A tyrosine on a strand of the target, flanked in sequence by a leucine and an isoleucine, lay at the center of this binding site. The target was a DUF5655 domain-containing protein from Candidatus Lokiarchaeota, and the binder was a largely helical minibinder of 87 residues. All structures and binding effects described here were predicted by computation, not measured in a laboratory.

Target sequence: MKNKFSLEIKAEIDEIKHKIQVWKNLFDIEIELYIDGWAIFLREKNIYPRIIIIFKSYENCSYSIKSFEVHLKNYKDEEFKELYSIENIKDQKYLLNELKEVIYGKDLINNASKNYKNTFLK

Starting binder: MSKLRRLVMEEMLESEEVLENFYRKFKERFGDIPEYEEFDRMMEEIRRAEDPEEKRRLIREFKRAFFDAIEEKGLEEFESFSDSFNN

Predicted complex (target, then binder):
């Protein structure tokens, strides 16, 4: 990861970070760089403990969004229950639109629909 | 937090080709360590597997062994770059 590649990755992350600042009062935002991609973690501050992760795989040239409900086990360990996952997003505008929908509760609604279908109400 | 970082890393490595490319890049960056002999053997087993479910199981086993080892050795490449973004 040399000068030009690092600058392009930094510019991309900075652009996305600026666009999600509208939600800074709802989430603590943390960014991680890996050998083969990057991730942005949005940890919900006060309401329904969720973590929403957007990440990019360099080799797949695609974005993903995952969200998790956070549970504390024995006061020491965080456990994570997946609420939502979408992969192979190619376009940043689509990524940001999908992220907005997840932030406003798409993951919770979809998870509730799966639980409803799994109950004997059908 | 480290559980989610590892989960994300493992999700990025979903196929044999992607995992092999990542492993090659890792070896170039961190140099030779004794565990590579075993990891190379595991990668060959993944390559030879023809049953898709067997291949997926072997990939999961490789990822678990690999990330356990790098965490134990403290080969934490992420932290020096990430700090410039997290303010």
């Amino acid at each position: 990861m040399k000068n030009k590649f690092s600058l392009e990755i930094k510019a991309e992350i900075d652009e996305i970070k600026h666009k999600i600042q509208v939600w800074k009062n709802l989430f603590d935002i943390e960014i991680e760089l890996y050998i083969d991609g990057w991730a942005i973690f949005l940890r919900e501050k006060n309401i329904y403990p969720r973590i929403i992760i957007i990440f990019k795989s360099y080799e797949n040239c695609s974005y993903s969004i995952k969200s998790f409900e956070v549970h504390l086990k024995n006061y020491k360990d965080e456990e994570f229950k997946e609420l939502y996952s979408i992969e192979n997003i190619k376009d940043q505008k689509y990524l940001l639109n999908e992220l907005k929908e997840v932030i406003y509760g798409k993951d919770l609604i979809n998870n509730a629909s799966k639980n409803y279908k799994n109950t004997f109400l059908k | 937090m480290s559980k989610l970082r590892r989960l994300v890393m493992e999700e990025m490595l979903e196929s044999e080709e992607v995992l092999e490319n990542f492993y090659r890049k890792f070896k170039e960056r961190f140099g030779d360590i004794p565990e590579y002999e075993e990891f190379d053997r595991m990668m060959e087993e993944i390559r030879r597997a023809e049953d898709p479910e067997e291949k997926r199981r072997l990939i999961r086993e490789f990822k678990r062994a690999f990330f356990d080892a790098i965490e134990e050795k403290g080969l934490e490449e992420f932290e020096s770059f990430s700090d410039s973004f997290n303010n």

That tyrosine was Y34. In the starting model, the binder's first helix lay across it and the target's I51, I53, F55, F68 and F80. The second helix met target I35 and E59, while the C-terminal tail reached target I31, L33 and an adjoining helix. Each variant was made from the best design so far, called the parent, and compared with it.

## Variant 1: K3R/L4E/M12F

The model indicated that K3R/L4E/M12F greatly weakened the interface. In the parent, binder L4 nestled among target I51, I53, F68 and F80, K3 hydrogen-bonded to the backbone of target E78, and M12 lay by target Y34 and F55. The variant could not be placed reliably. Burying a carboxylate at position 4 was a plausible cause, though it was not tested alone.

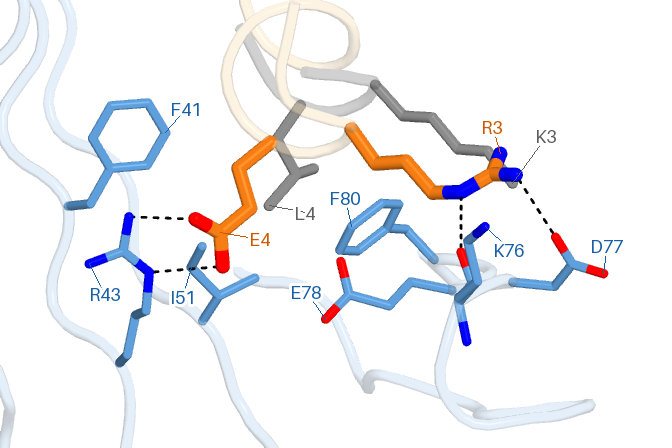
L4E and K3R near target I51, E78 and F80, with old side chains in gray, new ones in orange and target residues in blue. Each close-up shows one of several predicted models, with close polar atoms joined by dashes; the text counts only contacts that most of the models share.

## Variant 2: L7F

The predicted effect of L7F was a sharp reduction in target engagement. The leucine had rested against target F68, and with phenylalanine no dependable binding arrangement emerged. Both residues are hydrophobic, so the larger, rigid ring probably fitted poorly between helix and sheet.

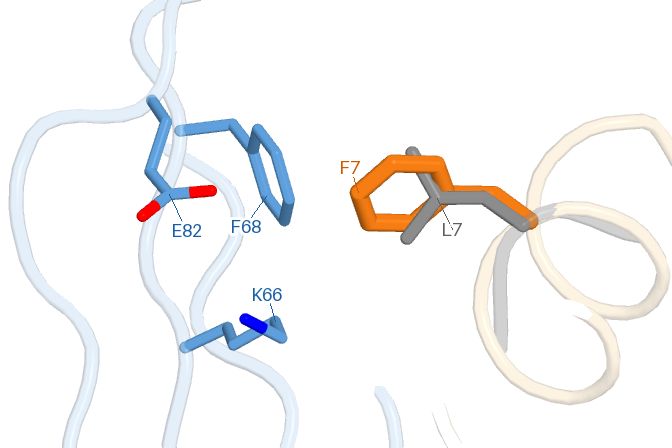
L7F laid onto the parent's pose, beside target K66, F68 and E82.

## Variant 3: E11P/M12F/F26L

With E11P/M12F/F26L, the binder was expected to hold the target far less firmly. Binder E11 and M12 had both touched target F55, and F26 had touched target I35; the new contacts were uncertain. Proline lacks the backbone hydrogen that helices rely on and may have distorted the first helix, although the other substitutions could also have mattered.

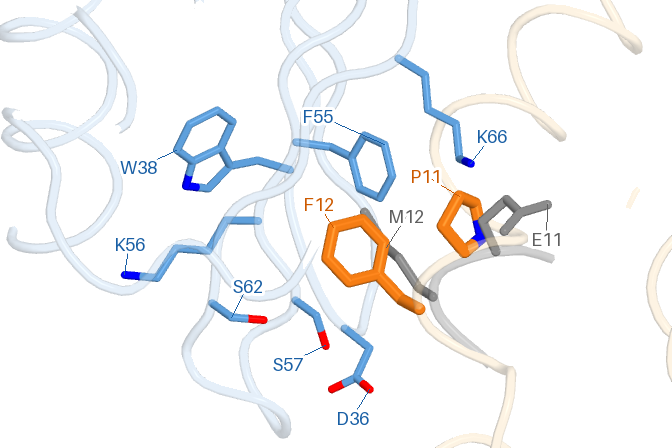
M12F and E11P overlaid on the parent's pose, near target D36, W38, F55 and K66.

## Variant 4: K3L/L7E/N86V

For K3L/L7E/N86V, the prediction was much weaker binding than the parent's. Binder K3 and N86 had hydrogen-bonded to the target backbone at E78 and I31, which aliphatic side chains cannot do, and L7E introduced a charge where leucine had met target F68. Without a trustworthy pose, these remained only possible explanations.

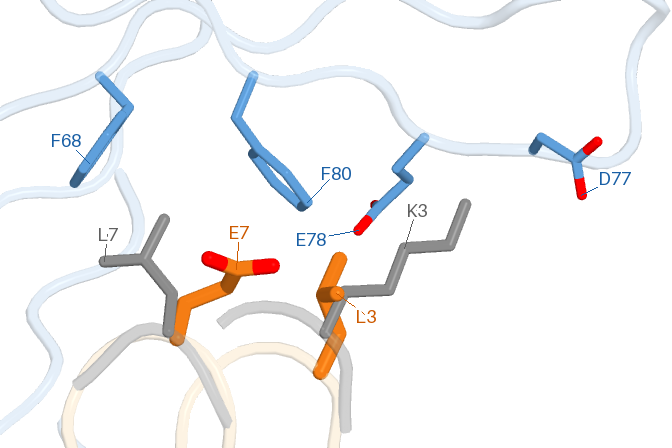
K3L and L7E placed on the parent's pose, with target F68, E78 and F80.

## Variant 5: K3R/V8F/F85R

Computed binding for K3R/V8F/F85R showed a large loss against the parent. Binder V8 had fitted against target Y34, I53 and F55, while F85 had tucked the tail against target I13, I31 and L33. The variant's placement was unresolved. Crowding at position 8 and charge at position 85 seemed likelier causes than the conservative K3R.

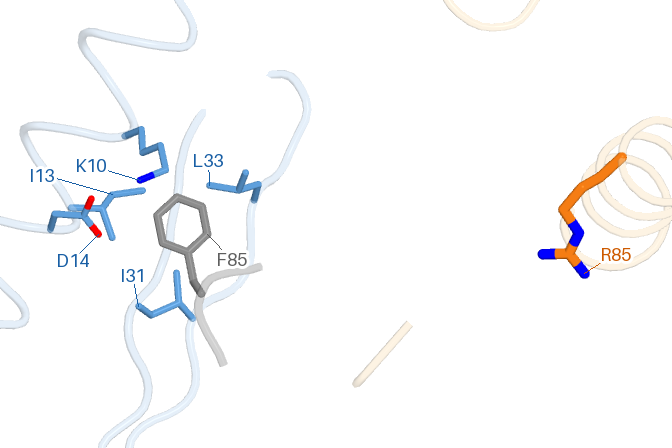
F85R superimposed on the parent's pose, among target K10, I13, D14, I31 and L33.

## Variant 6: L4V/E17D/F26W

Swapping in L4V/E17D/F26W gave a far weaker predicted binder, with no credible pose. Valine may have been too short for the target's hydrophobic patch around I51 and F68, and tryptophan too bulky beside target I35. Binder E17 had only grazed target E59. The starting design remained the parent.

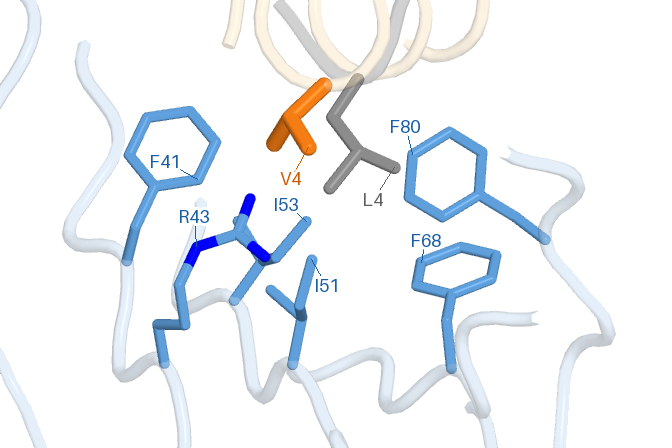
L4V beside target I51, I53, F68 and F80.

## Variant 7: R64D

According to the model, R64D strengthened the interface, and this variant became the parent. Position 64, in the fourth helix, made no lasting target contact before or after. Elsewhere, binder E79 and F81 gained backbone hydrogen bonds to target L33 and I31, as in strand pairing, while F85 lost contact with target K10, I13 and K17. The effect appeared indirect, and the contacts did not reveal its route.

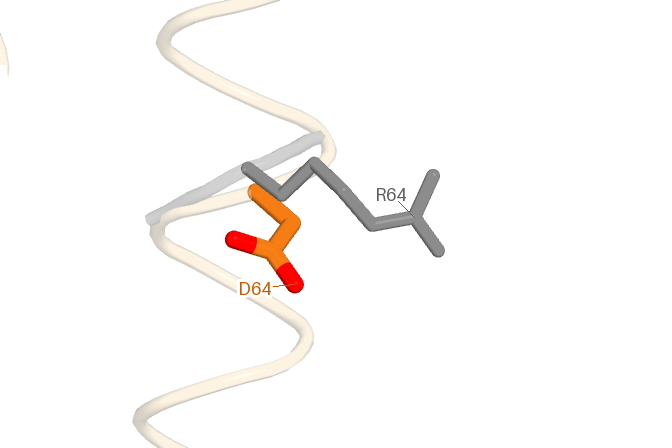
R64D, with no target residue near enough to be drawn.

## Variant 8: M9L

M9L sharply reduced modelled engagement relative to the new parent. Leucine touched target Y34 from the first helix, as methionine had, so the local contact did not explain the result. Farther away, binder E79 and F81 lost their new backbone bonds, which may have outweighed F85's return to target K10 and I13.

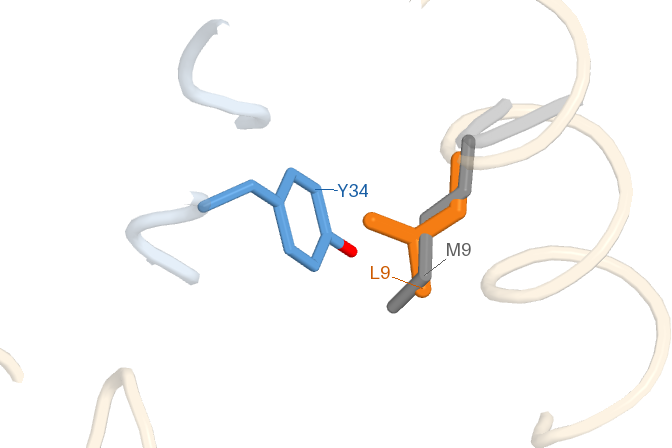
M9L next to target Y34.

## Variant 9: L4R/R5F/M12F

With L4R/R5F/M12F, the binder's predicted hold was much looser, and its position on the target was uncertain. L4R brought a charge to the hydrophobic patch around target I51, R5F removed the salt-bridge partner of target E32, and M12F replaced a flexible side chain near target G37 with a ring. Any of these could have contributed.

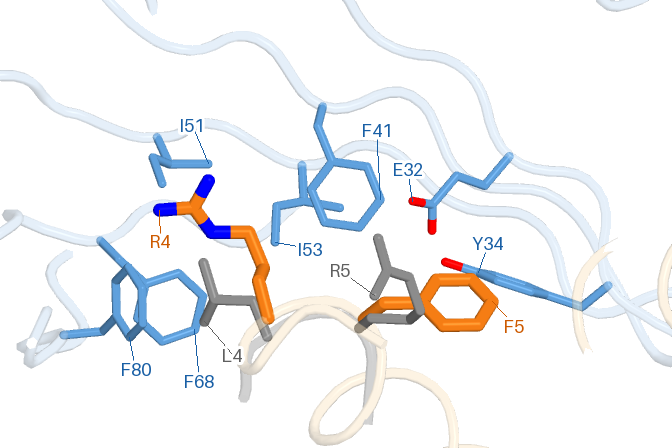
L4R and R5F laid onto the parent's pose, near target E32, Y34, I51 and F68.

## Variant 10: K25Y/E79M/S84T

The computed verdict on K25Y/E79M/S84T was weakened binding. Binder Y25 kept the lysine's contact with target I35, but M79 lost the backbone bond to target L33, and T84 lost a faint contact with target K17. The pose shifted, with binder F81 pairing with target L33 instead of I31. Reduced backbone pairing was a possible reason.

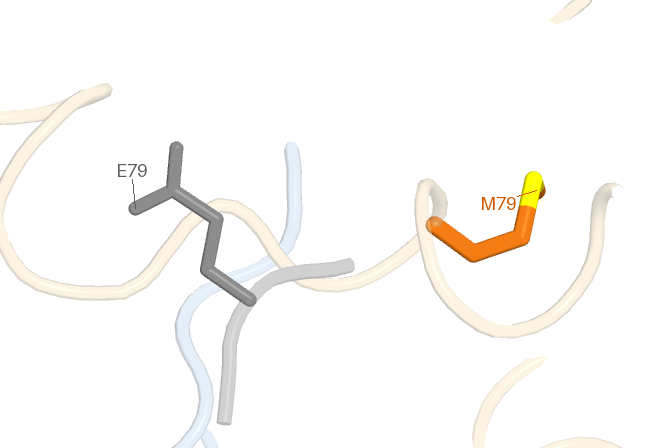
E79M with the parent laid onto the new pose and no target residue close enough to show.

## Variant 11: M12Q

For M12Q, predicted binding fell far below the parent's. Methionine had lain against target Y34, G37 and F55, whereas glutamine yielded no reliable complex. Because the two side chains are similar in size, this single substitution suggested that the spot needed a nonpolar group.

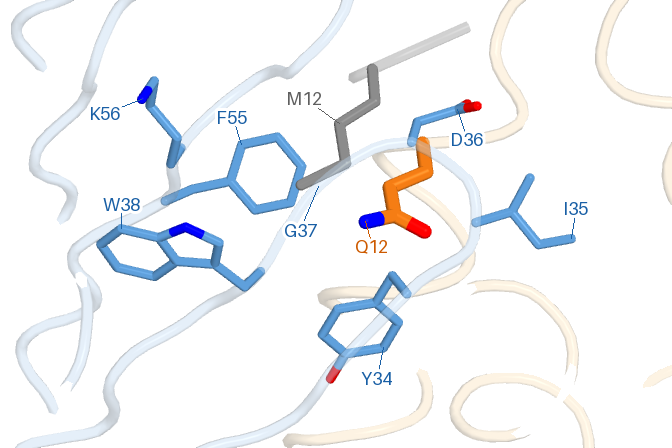
M12Q among target Y34, D36, G37, W38 and F55.

## Variant 12: L4I/R5S/E11I

Introducing L4I/R5S/E11I left a much weaker binder in the model, with no settled pose. Serine could not replace the arginine's salt bridge to target E32, and E11I removed an acid beside target K66. Isoleucine also branches close to the backbone, so it may have fitted position 4 less well than leucine.

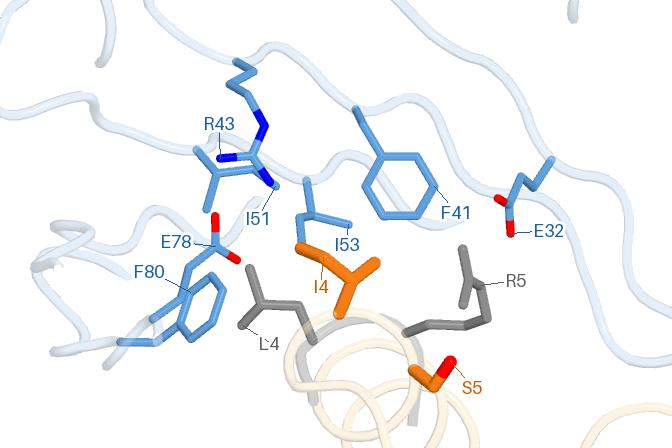
L4I and R5S near target E32, I51, I53 and F80.

## Variant 13: M9L/E17R/E79I

The model found that M9L/E17R/E79I strengthened the interface, and all three substitutions joined R64D in the parent. Binder R17 formed a salt bridge with target E59, where glutamate had made no steady contact. The pose shifted, moving the backbone bond of binder position 79 from target L33 to I35, and that of F81 from target I31 to L33.

Binder L9 still touched target Y34. Since M9L alone had fared so poorly, its effect seemed to depend on context, with the new charge pair or the altered strand pairing perhaps compensating.

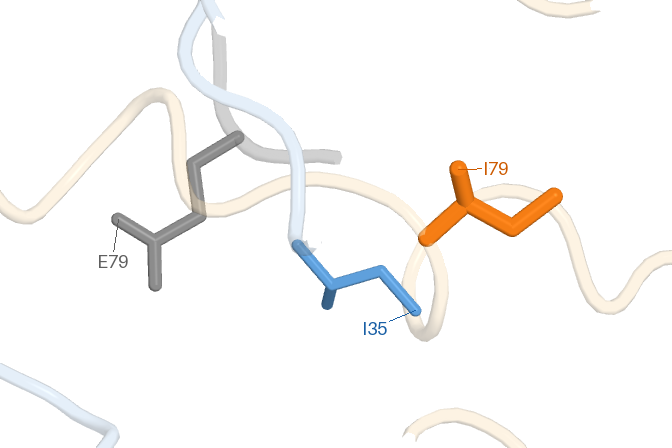
E79I beside target I35, with the earlier binder laid onto the new pose.

## Variant 14: R5F/L7M/E11I

The effect of R5F/L7M/E11I on predicted engagement was a steep drop. Binder F5 still met target Y34 but could not form the salt bridge to E32. M7 touched target F68 and F80 instead of K66 and F68, I11 traded target F55 for F68, and L4 lost target I53. The added hydrophobic surface apparently did not make up for the lost charges and altered fit.

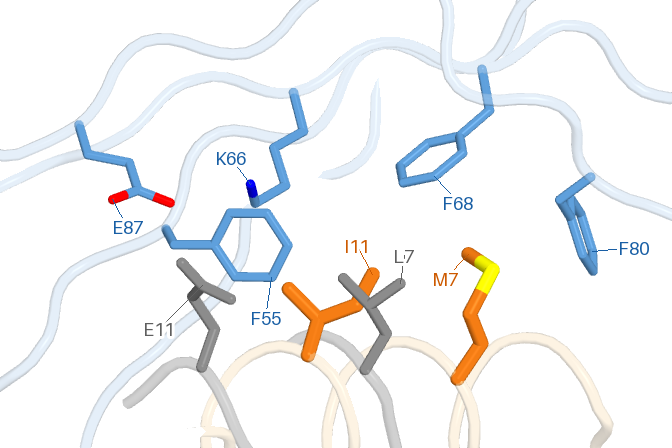
E11I and L7M with target F55, K66, F68 and F80.

## Variant 15: E14L/R17K/F85V

With E14L/R17K/F85V, the modelled binder held the target less firmly. Binder L14 lost the hydrogen bond to target N60, and lysine at position 17 did not keep the salt bridge to target E59 despite its positive charge. In the tail, V85 reached only target I31, where phenylalanine had also covered K10, I13 and L33. Each substitution gave something up, so the cost could not be assigned to one.

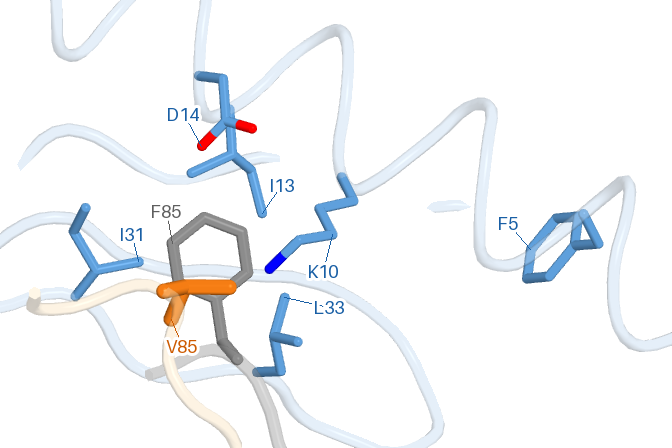
F85V near target K10, I13, I31 and L33.

## Variant 16: E11D/V18A/I33L

For E11D/V18A/I33L, the prediction was improved binding, and the set was carried forward. Binder D11 stayed against target F55 and K66 and added a salt bridge to K66, though it remained near the like charge of target E87. A18 touched target E59 as valine had, position 33 stayed off the interface, and binder N21 lost some contact with E59. The shorter acid's charge pairing was the most visible explanation, but no variant isolated it.

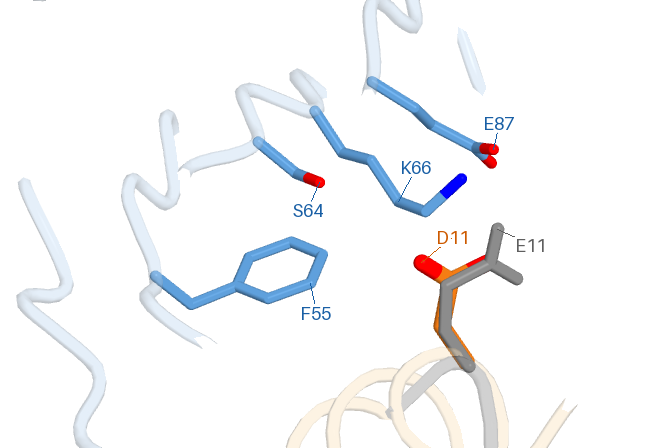
E11D beside target F55, S64, K66 and E87.

## Variant 17: L4R/L9F/I79M

The computed result for L4R/L9F/I79M was a heavy loss of binding, and no convincing complex formed. Arginine again replaced the leucine facing the hydrophobic patch around target I51. The bulkier F9 beside target Y34, or the change at the residue paired with target I35, may have added to the damage.

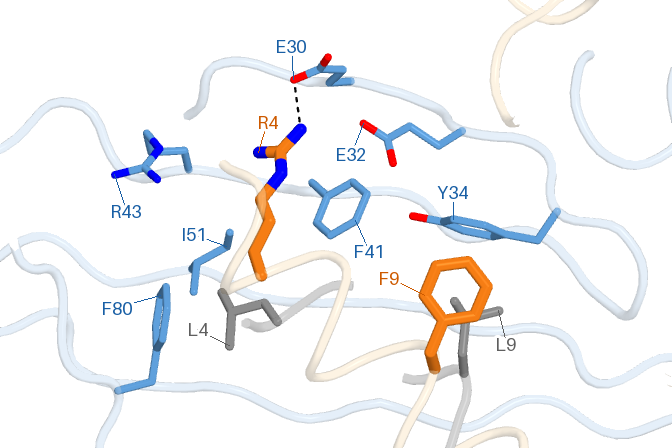
L4R and L9F near target Y34, F41, I51 and F80.

## Variant 18: M12K/F78L/S80I

After M12K/F78L/S80I, the design ended up a far weaker predicted binder. Binder K12 gained a salt bridge to target D36 and kept F55, but gave up methionine's contacts with target Y34, G37 and S57. L78 still only brushed target I35, and I80 still met Y34. As with M12Q, the result pointed to a need for nonpolar packing at position 12, even with an acid nearby.

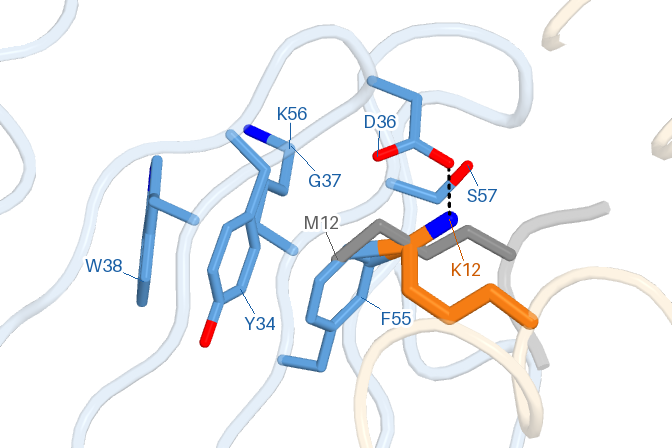
M12K among target Y34, D36, G37, F55 and S57.

## Variant 19: D11I/N21H/N86R

In the model, D11I/N21H/N86R severely weakened the interface. Binder I11 stayed against target F55 and K66 without the salt bridge, H21 lost the hydrogen bond to target E59, and R86 let go of target E30 and I31. A new salt bridge from binder K3 to target D77 and added packing on target F41 apparently could not offset these losses.

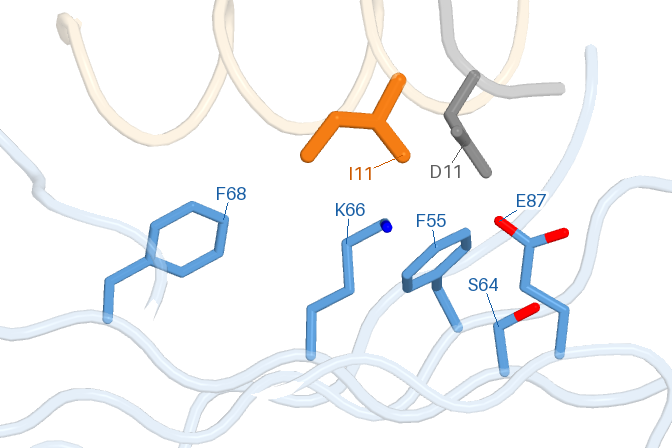
D11I beside target F55, K66, F68 and E87.

## The final design

The best design was variant 16, which carried M9L/E11D/E17R/V18A/I33L/R64D/E79I. It was predicted to bind far better than the starting design, and its interface was modelled with confidence.

Final binder: MSKLRRLVLEDMLESERALENFYRKFKERFGDLPEYEEFDRMMEEIRRAEDPEEKRRLIREFKDAFFDAIEEKGLEEFISFSDSFNN

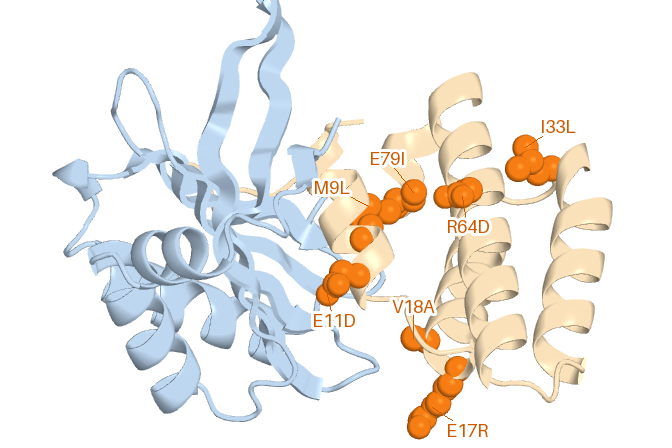
The whole final complex, with the target in pale blue, the binder in pale orange and side chains that differ from the start as orange spheres.

## What the predictions favored

The predictions favored a first helix with closely fitted nonpolar side chains: L4 against target I51, I53, F68 and F80, L7 against target F68, V8 against target I53 and F55, and M12 against target Y34, G37 and F55. Single substitutions argued directly against phenylalanine at position 7 and glutamine at position 12. Every replacement of L4 also fared badly, though always alongside other substitutions.

Around that core, the preferred designs matched polar partners, setting binder R5 against target E32, D11 against target K66, and R17 and N21 against target E59. Side-chain geometry seemed to matter as well as charge, since glutamate at position 11 and lysine at position 17 did not form the same salt bridges.

Toward the C-terminus, the favored arrangement paired the backbones of binder I79 and F81 with target I35 and L33, placed the large ring of F85 against target I13, I31 and L33, and kept N86 bonded to the backbone of target I31. The strand pairing moved with distant substitutions, so it is worth rechecking after any change. Overall, the predictions advised against adding charge or bulk to the helix's nonpolar core, shrinking F85, or trading the surrounding salt bridges for more hydrophobic surface.